The target is an Imm1 family immunity protein from Burkholderia. Its binding site is a stretch of β-sheet bordered by loops, with hydrophobic side chains lying among acidic ones.

Target sequence: MYADDFDGENEVATLDELIEFLGRKPAFNANNFTLTFEDDGFPQLNIFSKDEIAVVYYMDAGENFVSQGRSREVAVETFYENKLGGEVKLAKSCVVAKDEAIEAAKQFFSTRKRPDVLSWDEL

Starting minibinder, 93 residues: GKRITLELEFPDGTEFEATGVIVEDRSQTVTLRLIKPGPKPKPPALKNVKRASVKLPARMKDNEGVGMAFINRDDQTFVLPVRIKILEESDDN

Modelled complex:
Amino acid sequence: MYADDFDGENEVATLDELIEFLGRKPAFNANNFTLTFEDDGFPQLNIFSKDEIAVVYYMDAGENFVSQGRSREVAVETFYENKLGGEVKLAKSCVVAKDEAIEAAKQFFSTRKRPDVLSWDEL
Amino acid sequence: GKRITLELEFPDGTEFEATGVIVEDRSQTVTLRLIKPGPKPKPPALKNVKRASVKLPARMKDNEGVGMAFINRDDQTFVLPVRIKILEESDDN
Repeated sequence: MYADDFDGENEVATLDELIEFLGRKPAFNANNFTLTFEDDGFPQLNIFSKDEIAVVYYMDAGENFVSQGRSREVAVETFYENKLGGEVKLAKSCVVAKDEAIEAAKQFFSTRKRPDVLSWDEL
Repeated sequence: GKRITLELEFPDGTEFEATGVIVEDRSQTVTLRLIKPGPKPKPPALKNVKRASVKLPARMKDNEGVGMAFINRDDQTFVLPVRIKILEESDDN
């Protein structure tokens, strides 16, 4: 599986390697992960992580989904696009626990399909 | 840093020319010029958009790859996949 974060490209061959990779926090106690199997980048799981929270995107060439969290608060949570900053303000309603994002990534690794361990909103 | 010119194609088929300056990371603030409207109704984030942040993919083939576009509107960021083709790179003098 091809994997990318704030520090660049990696190749992940096992679930243990995936779990280790998803633990990386190069800046702001945060990261942005891009996970895919294909050179054209679809299907893709994209994860914004900060502290113990995350927002997950599943993107498949025109059908795009974002994680559905439990918060009903009308507010945003700040994530980062790169290790130099670039604030990404996402609705708190999309926020899930980082552990839930990791389980979604493991399922994506195994199935190459949209994880069903999360609830999703279509974009 | 280098000046960069990109061709961006969004999932709805909308195409932009994007210009900006590359720094060491792969995220670039770019100015957008519409080349071709998409055949589908535009996502709200793409209506009258002039600037975006673009994260280049770590891996490209023939100067093409799939990256991310970040478009700030009001108090939220819209996150979109985007097909990126590098058209030109040049050094600053």

Binder residues V66, M68, F70, V79 and P81 cover a patch that includes target F42, F48, Y57, M59 and V88, while binder T77 pairs backbone to backbone with target K89. Polar binder residues meet the target's acidic D4, E9, D39 and E81. All structures and effects on binding described here are computed, not measured.

The first candidate is E24D, at a binder loop position with no stable target contact. Predicted binding is essentially unchanged, so the starting design remains the current lead. The shorter aspartate rests against target L84, a contact that seems to add little.

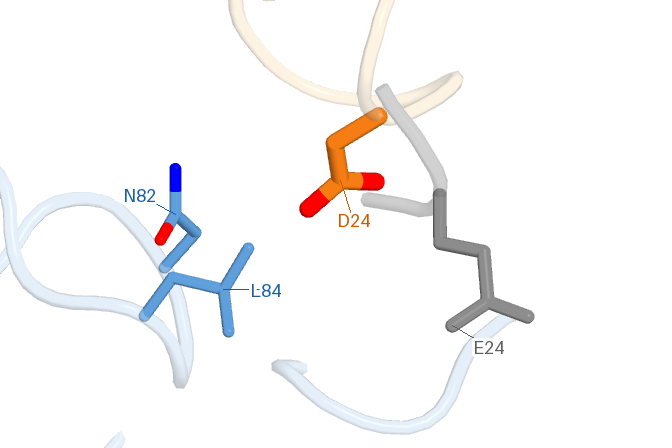
E24D near target N82 and L84, with the old side chain gray, the new one orange and target residues blue. Each close-up shows one of several predicted models, with close polar atoms joined by dashes; the text goes by what most predictions agree on, which may be fewer bonds.

R59N/Q76R replaces a loop arginine that lies against target Y2 and E9 and forms a salt bridge with D39, plus a strand 6 glutamine that grazes target V76 and K89. The pair is predicted to weaken binding greatly. No reliable pose emerges. Losing a positive charge beside acidic residues is a plausible cause, though Q76R may contribute.

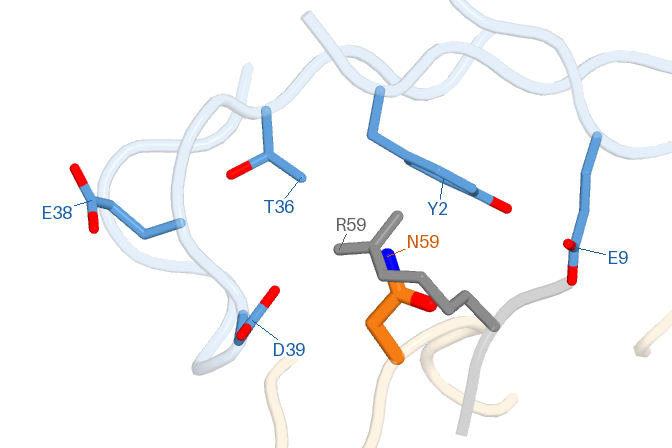
R59N with target Y2, E9 and D39.

In D25L/S27Y, the original loop aspartate touches target N82, and the strand 3 serine touches target E81. Binding is predicted to weaken. L25 finds no lasting partner, Y27 only brushes target D7 and G8, and binder S53 loses its hydrogen bond to target E81. Although binder T29 and M68 gain contacts, bulkier residues may fit this polar edge poorly.

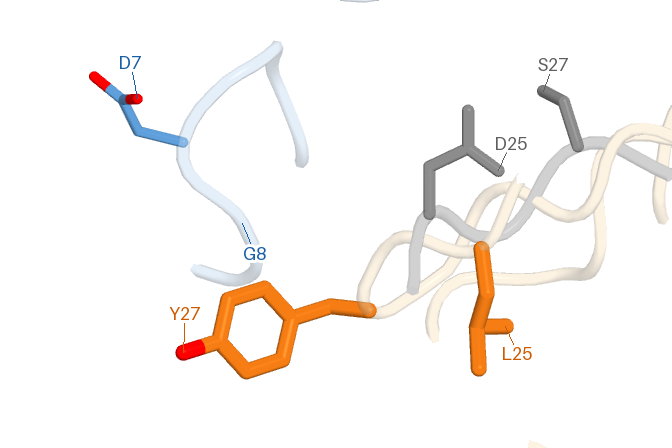
D25L/S27Y with target D7 and G8, the old binder overlaid on the new pose.

R59N/K61V changes the arginine bridging to target D39 along with a loop lysine that has no regular partner. A large loss of binding is predicted, and the binder cannot be placed with confidence. Two candidates with this result now share R59N, which casts suspicion on it without isolating it.

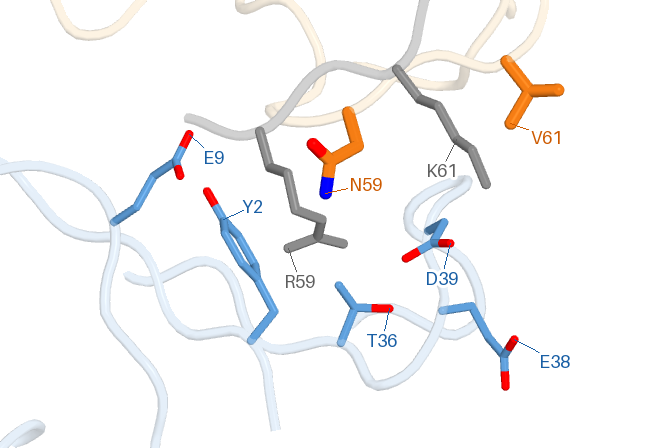
R59N/K61V with target Y2, E9 and D39.

Q76V/R83V alters two marginal contacts on strand 6: Q76 skims target V76 and K89, and R83 skims target F42. Together they are predicted to weaken binding. The valine at 76 keeps its faint contacts, while the one at 83 has none. Binder R51 gains a salt bridge to target E81, but binder A58 and V79 separate from target E9 and F48, respectively, suggesting a less favorable seating.

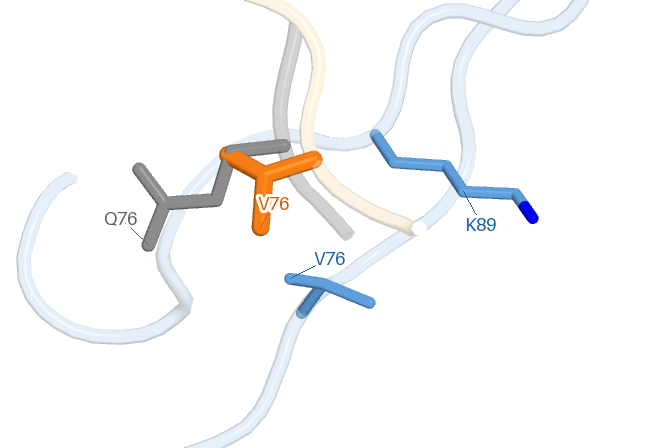
Q76V beside target V76 and K89.

F70E substitutes the strand 5 phenylalanine that nestles against target F48, E81 and V88. Predicted binding weakens sharply, leaving no dependable pose. A carboxylate here would probably be shielded from water by hydrophobic neighbors and repelled by target E81.

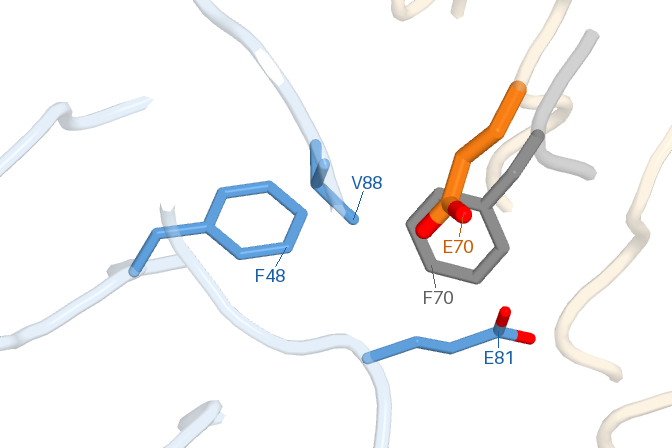
F70E with target F48, E81 and V88.

R59Q/K61R revisits the arginine contacting target Y2, E9 and D39 and the unengaged lysine nearby. This combination is predicted to weaken binding. Q59 hydrogen-bonds to target E9 and R61 takes over the bridge to target D39, yet binder V66, T77 and P81 each lose some packing. Moving the charge along the loop apparently does not reproduce what R59 provides.

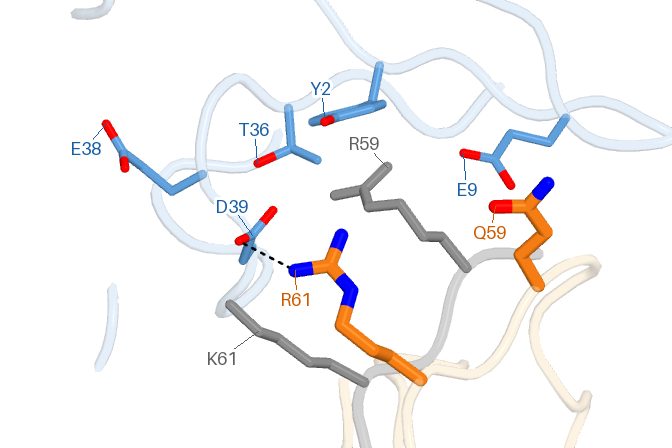
R59Q/K61R with target Y2, E9 and D39.

F70A trades the ring that meets target F48, E81 and V88 for a methyl group. The prediction is weaker binding. Alanine makes no consistent contact, and new hydrogen bonds from binder K55 to target N32 and T34 do not compensate. The loss is milder than with F70E, suggesting that removing the ring has one cost and adding a charge has another.

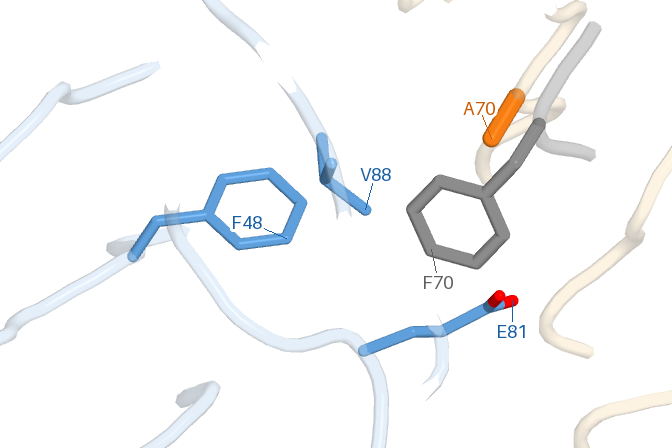
F70A with target F48, E81 and V88.

V79T changes a strand 6 valine seated against target F48 and Y57. It is predicted to weaken binding severely, and the pose becomes uncertain. Threonine has nearly the shape of valine, so the likely problem is polarity: its hydroxyl would give up water to sit against aromatic rings.

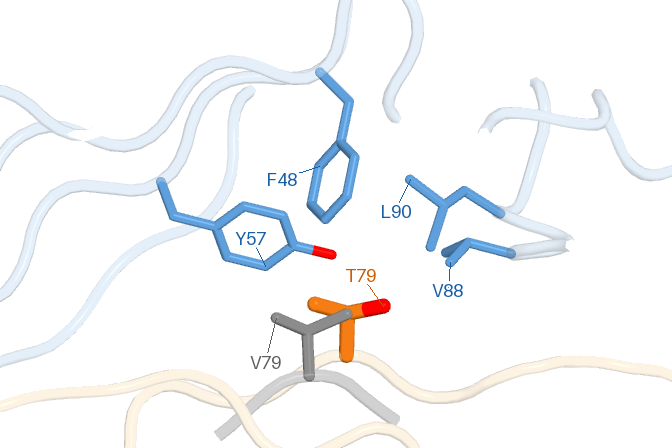
V79T with target F48, Y57, V88 and L90.

R59E reverses the charge of the residue touching target Y2, E9 and D39. Binding is predicted to be far weaker, with no trustworthy pose. This single substitution shows that position 59 matters in the model, and repulsion from target E9 and D39 is a natural explanation.

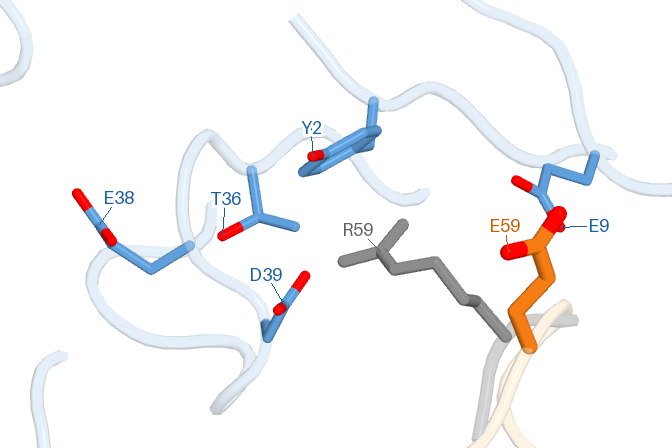
R59E overlaid on the earlier design's pose, with target Y2, E9 and D39.

S53R replaces a strand 4 serine that hydrogen-bonds to target E81. It is predicted to strengthen binding and becomes the current lead. The arginine forms a salt bridge with target E81, lies along E81 and G86, and hydrogen-bonds to the backbone of E87. Binder K55 also settles against target E81. The gain probably comes from combining a complementary charge with enough length to reach the target backbone.

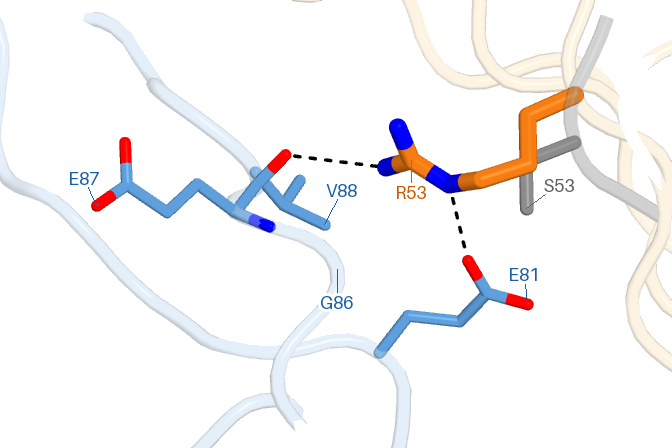
S53R with target E81, G86, E87 and V88.

On that background, D25P/M68V changes a loop aspartate, now without a stable contact, and the strand 5 methionine resting on target M59. The pair is predicted to weaken binding substantially. V68 still meets target M59 and P25 has no partner, but binder K55 loses its contacts with target E81, and binder E24 leaves target L84. Proline may distort the loop, although the two effects are not separated.

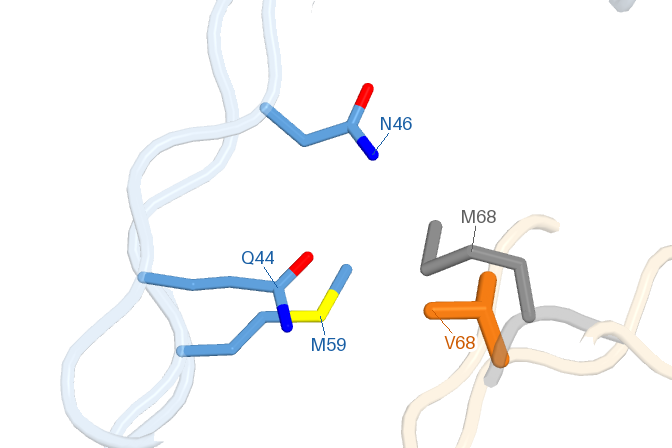
M68V with target Q44, N46 and M59.

P11Q/D75E involves two loop residues in light contact, P11 with target N64 and D75 with target V76 and K89. Predicted binding strengthens, and both substitutions join S53R in the current lead. Q11 hydrogen-bonds to target N64, E75 remains peripheral, and binder V66 gains packing against target D40. The new hydrogen bond is an appealing explanation, but neither substitution is tested alone.

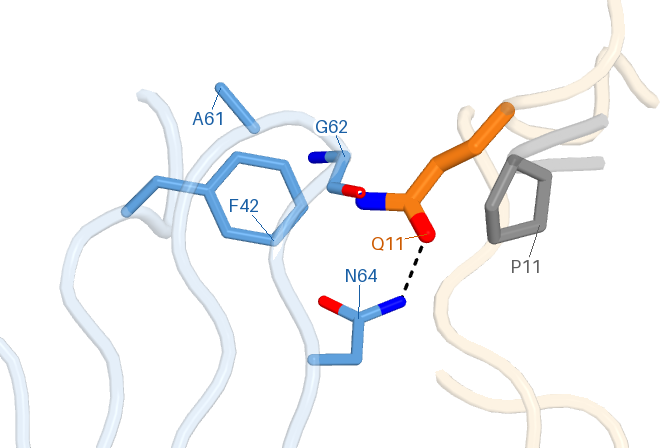
P11Q with target F42, A61, G62 and N64.

E24D/M68V shortens both the unengaged loop glutamate and the methionine on target M59. Binding is predicted to stay about level, and the current lead is kept. D24 hydrogen-bonds to target N82, V68 only grazes target Q44 and N46, and binder Q11 switches from target N64 to the backbone of E63. Valine thus seems tolerable at 68, which points toward proline in the earlier pair, though the backgrounds differ.

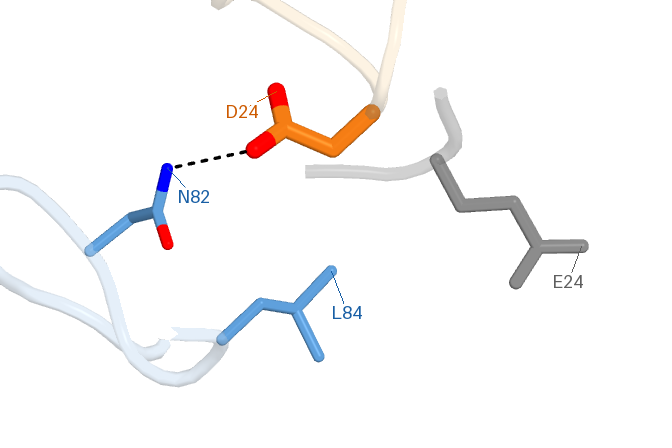
E24D with target N82 and L84.

D25E/F70K changes the free loop aspartate and the ring against target F48, E81 and V88. A steep drop in binding is predicted. K70 forms a salt bridge with target E81 but lacks the packing on F48 and V88, while E25 merely brushes target N82 and L84. Binder K55 exchanges its hydrogen bonds to target N32 and E81 for a bridge to D4. As with the other substitutions at 70, lost hydrophobic contact is a likely cause.

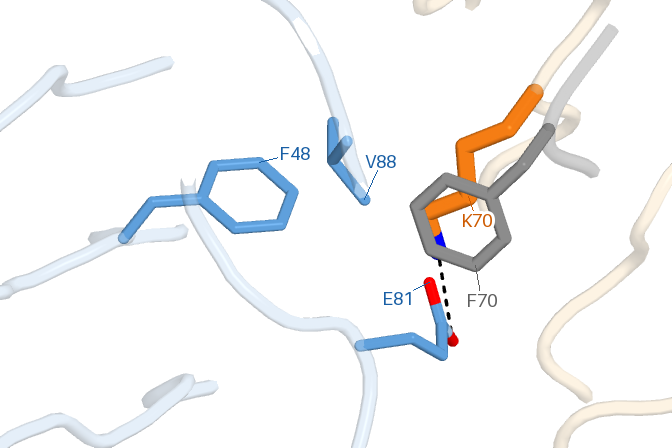
F70K with target F48, E81 and V88.

E64V replaces a strand 5 glutamate that has no persistent target contact. It is predicted to weaken binding. The valine is equally unengaged, and binder Q11 gains a contact with target G62, so the contacts do not explain this result.

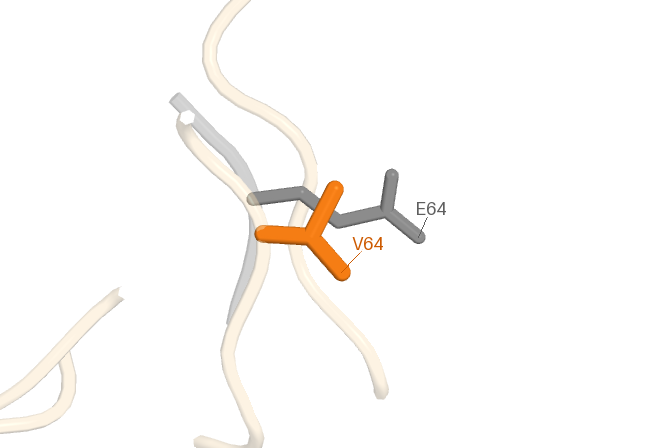
E64V, with no target residue close enough to be drawn.

D25I/R53Y changes the unpartnered aspartate and the arginine that bridges to target E81 and hydrogen-bonds to the backbone of G86 and E87. Predicted binding is much weaker, and no pose is convincing. Tyrosine cannot supply the salt bridge, which may account for the loss, but D25I could share the responsibility.

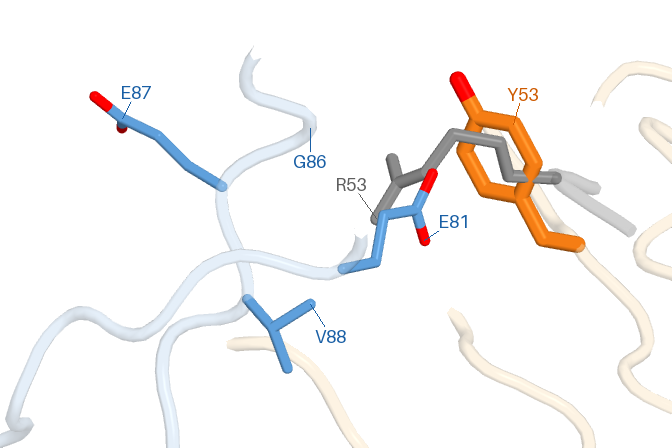
R53Y with target E81, G86, E87 and V88.

The best design overall is P11Q/S53R/D75E. It is predicted to bind far more strongly than the starting design, and its interface is modelled with confidence.

Final sequence: GKRITLELEFQDGTEFEATGVIVEDRSQTVTLRLIKPGPKPKPPALKNVKRARVKLPARMKDNEGVGMAFINRDEQTFVLPVRIKILEESDDN

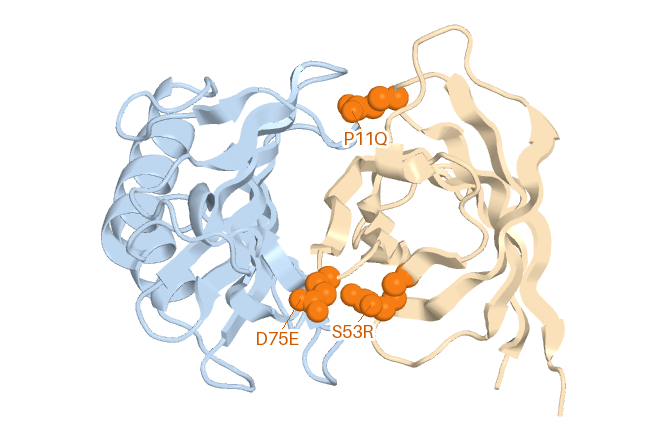
The final complex, with the target pale blue, the binder pale orange and the side chains of P11Q/S53R/D75E as orange spheres.

The predictions favor a hydrophobic center on binder strands 5 and 6. Position 70 does best with an aromatic ring against target F48 and V88, and position 79 with a nonpolar side chain against target F48 and Y57. Binder V66, M68 and P81 extend this surface over target F42 and M59, with some apparent latitude at 68. Binder T77 maintains the backbone pairing with target K89, though it is never varied.

Around that center, the predictions favor long, positive side chains facing the target's acids: arginine at 53 for target E81 and the nearby backbone, and arginine at 59 for target Y2, E9 and D39, where its salt bridge in the final design is to E9. Binder R26 and K55 add polar contacts with target D4 and N32, respectively, and binder Q11 and E75 are best retained together. The changes to avoid are a charged or small residue at 70, a hydroxyl at 79, and loss of either arginine at 53 or 59. Binder E64 and D25 also deserve caution despite their sparse contacts: E64V alone is predicted to weaken binding, as is every candidate that changes D25, although always alongside another substitution.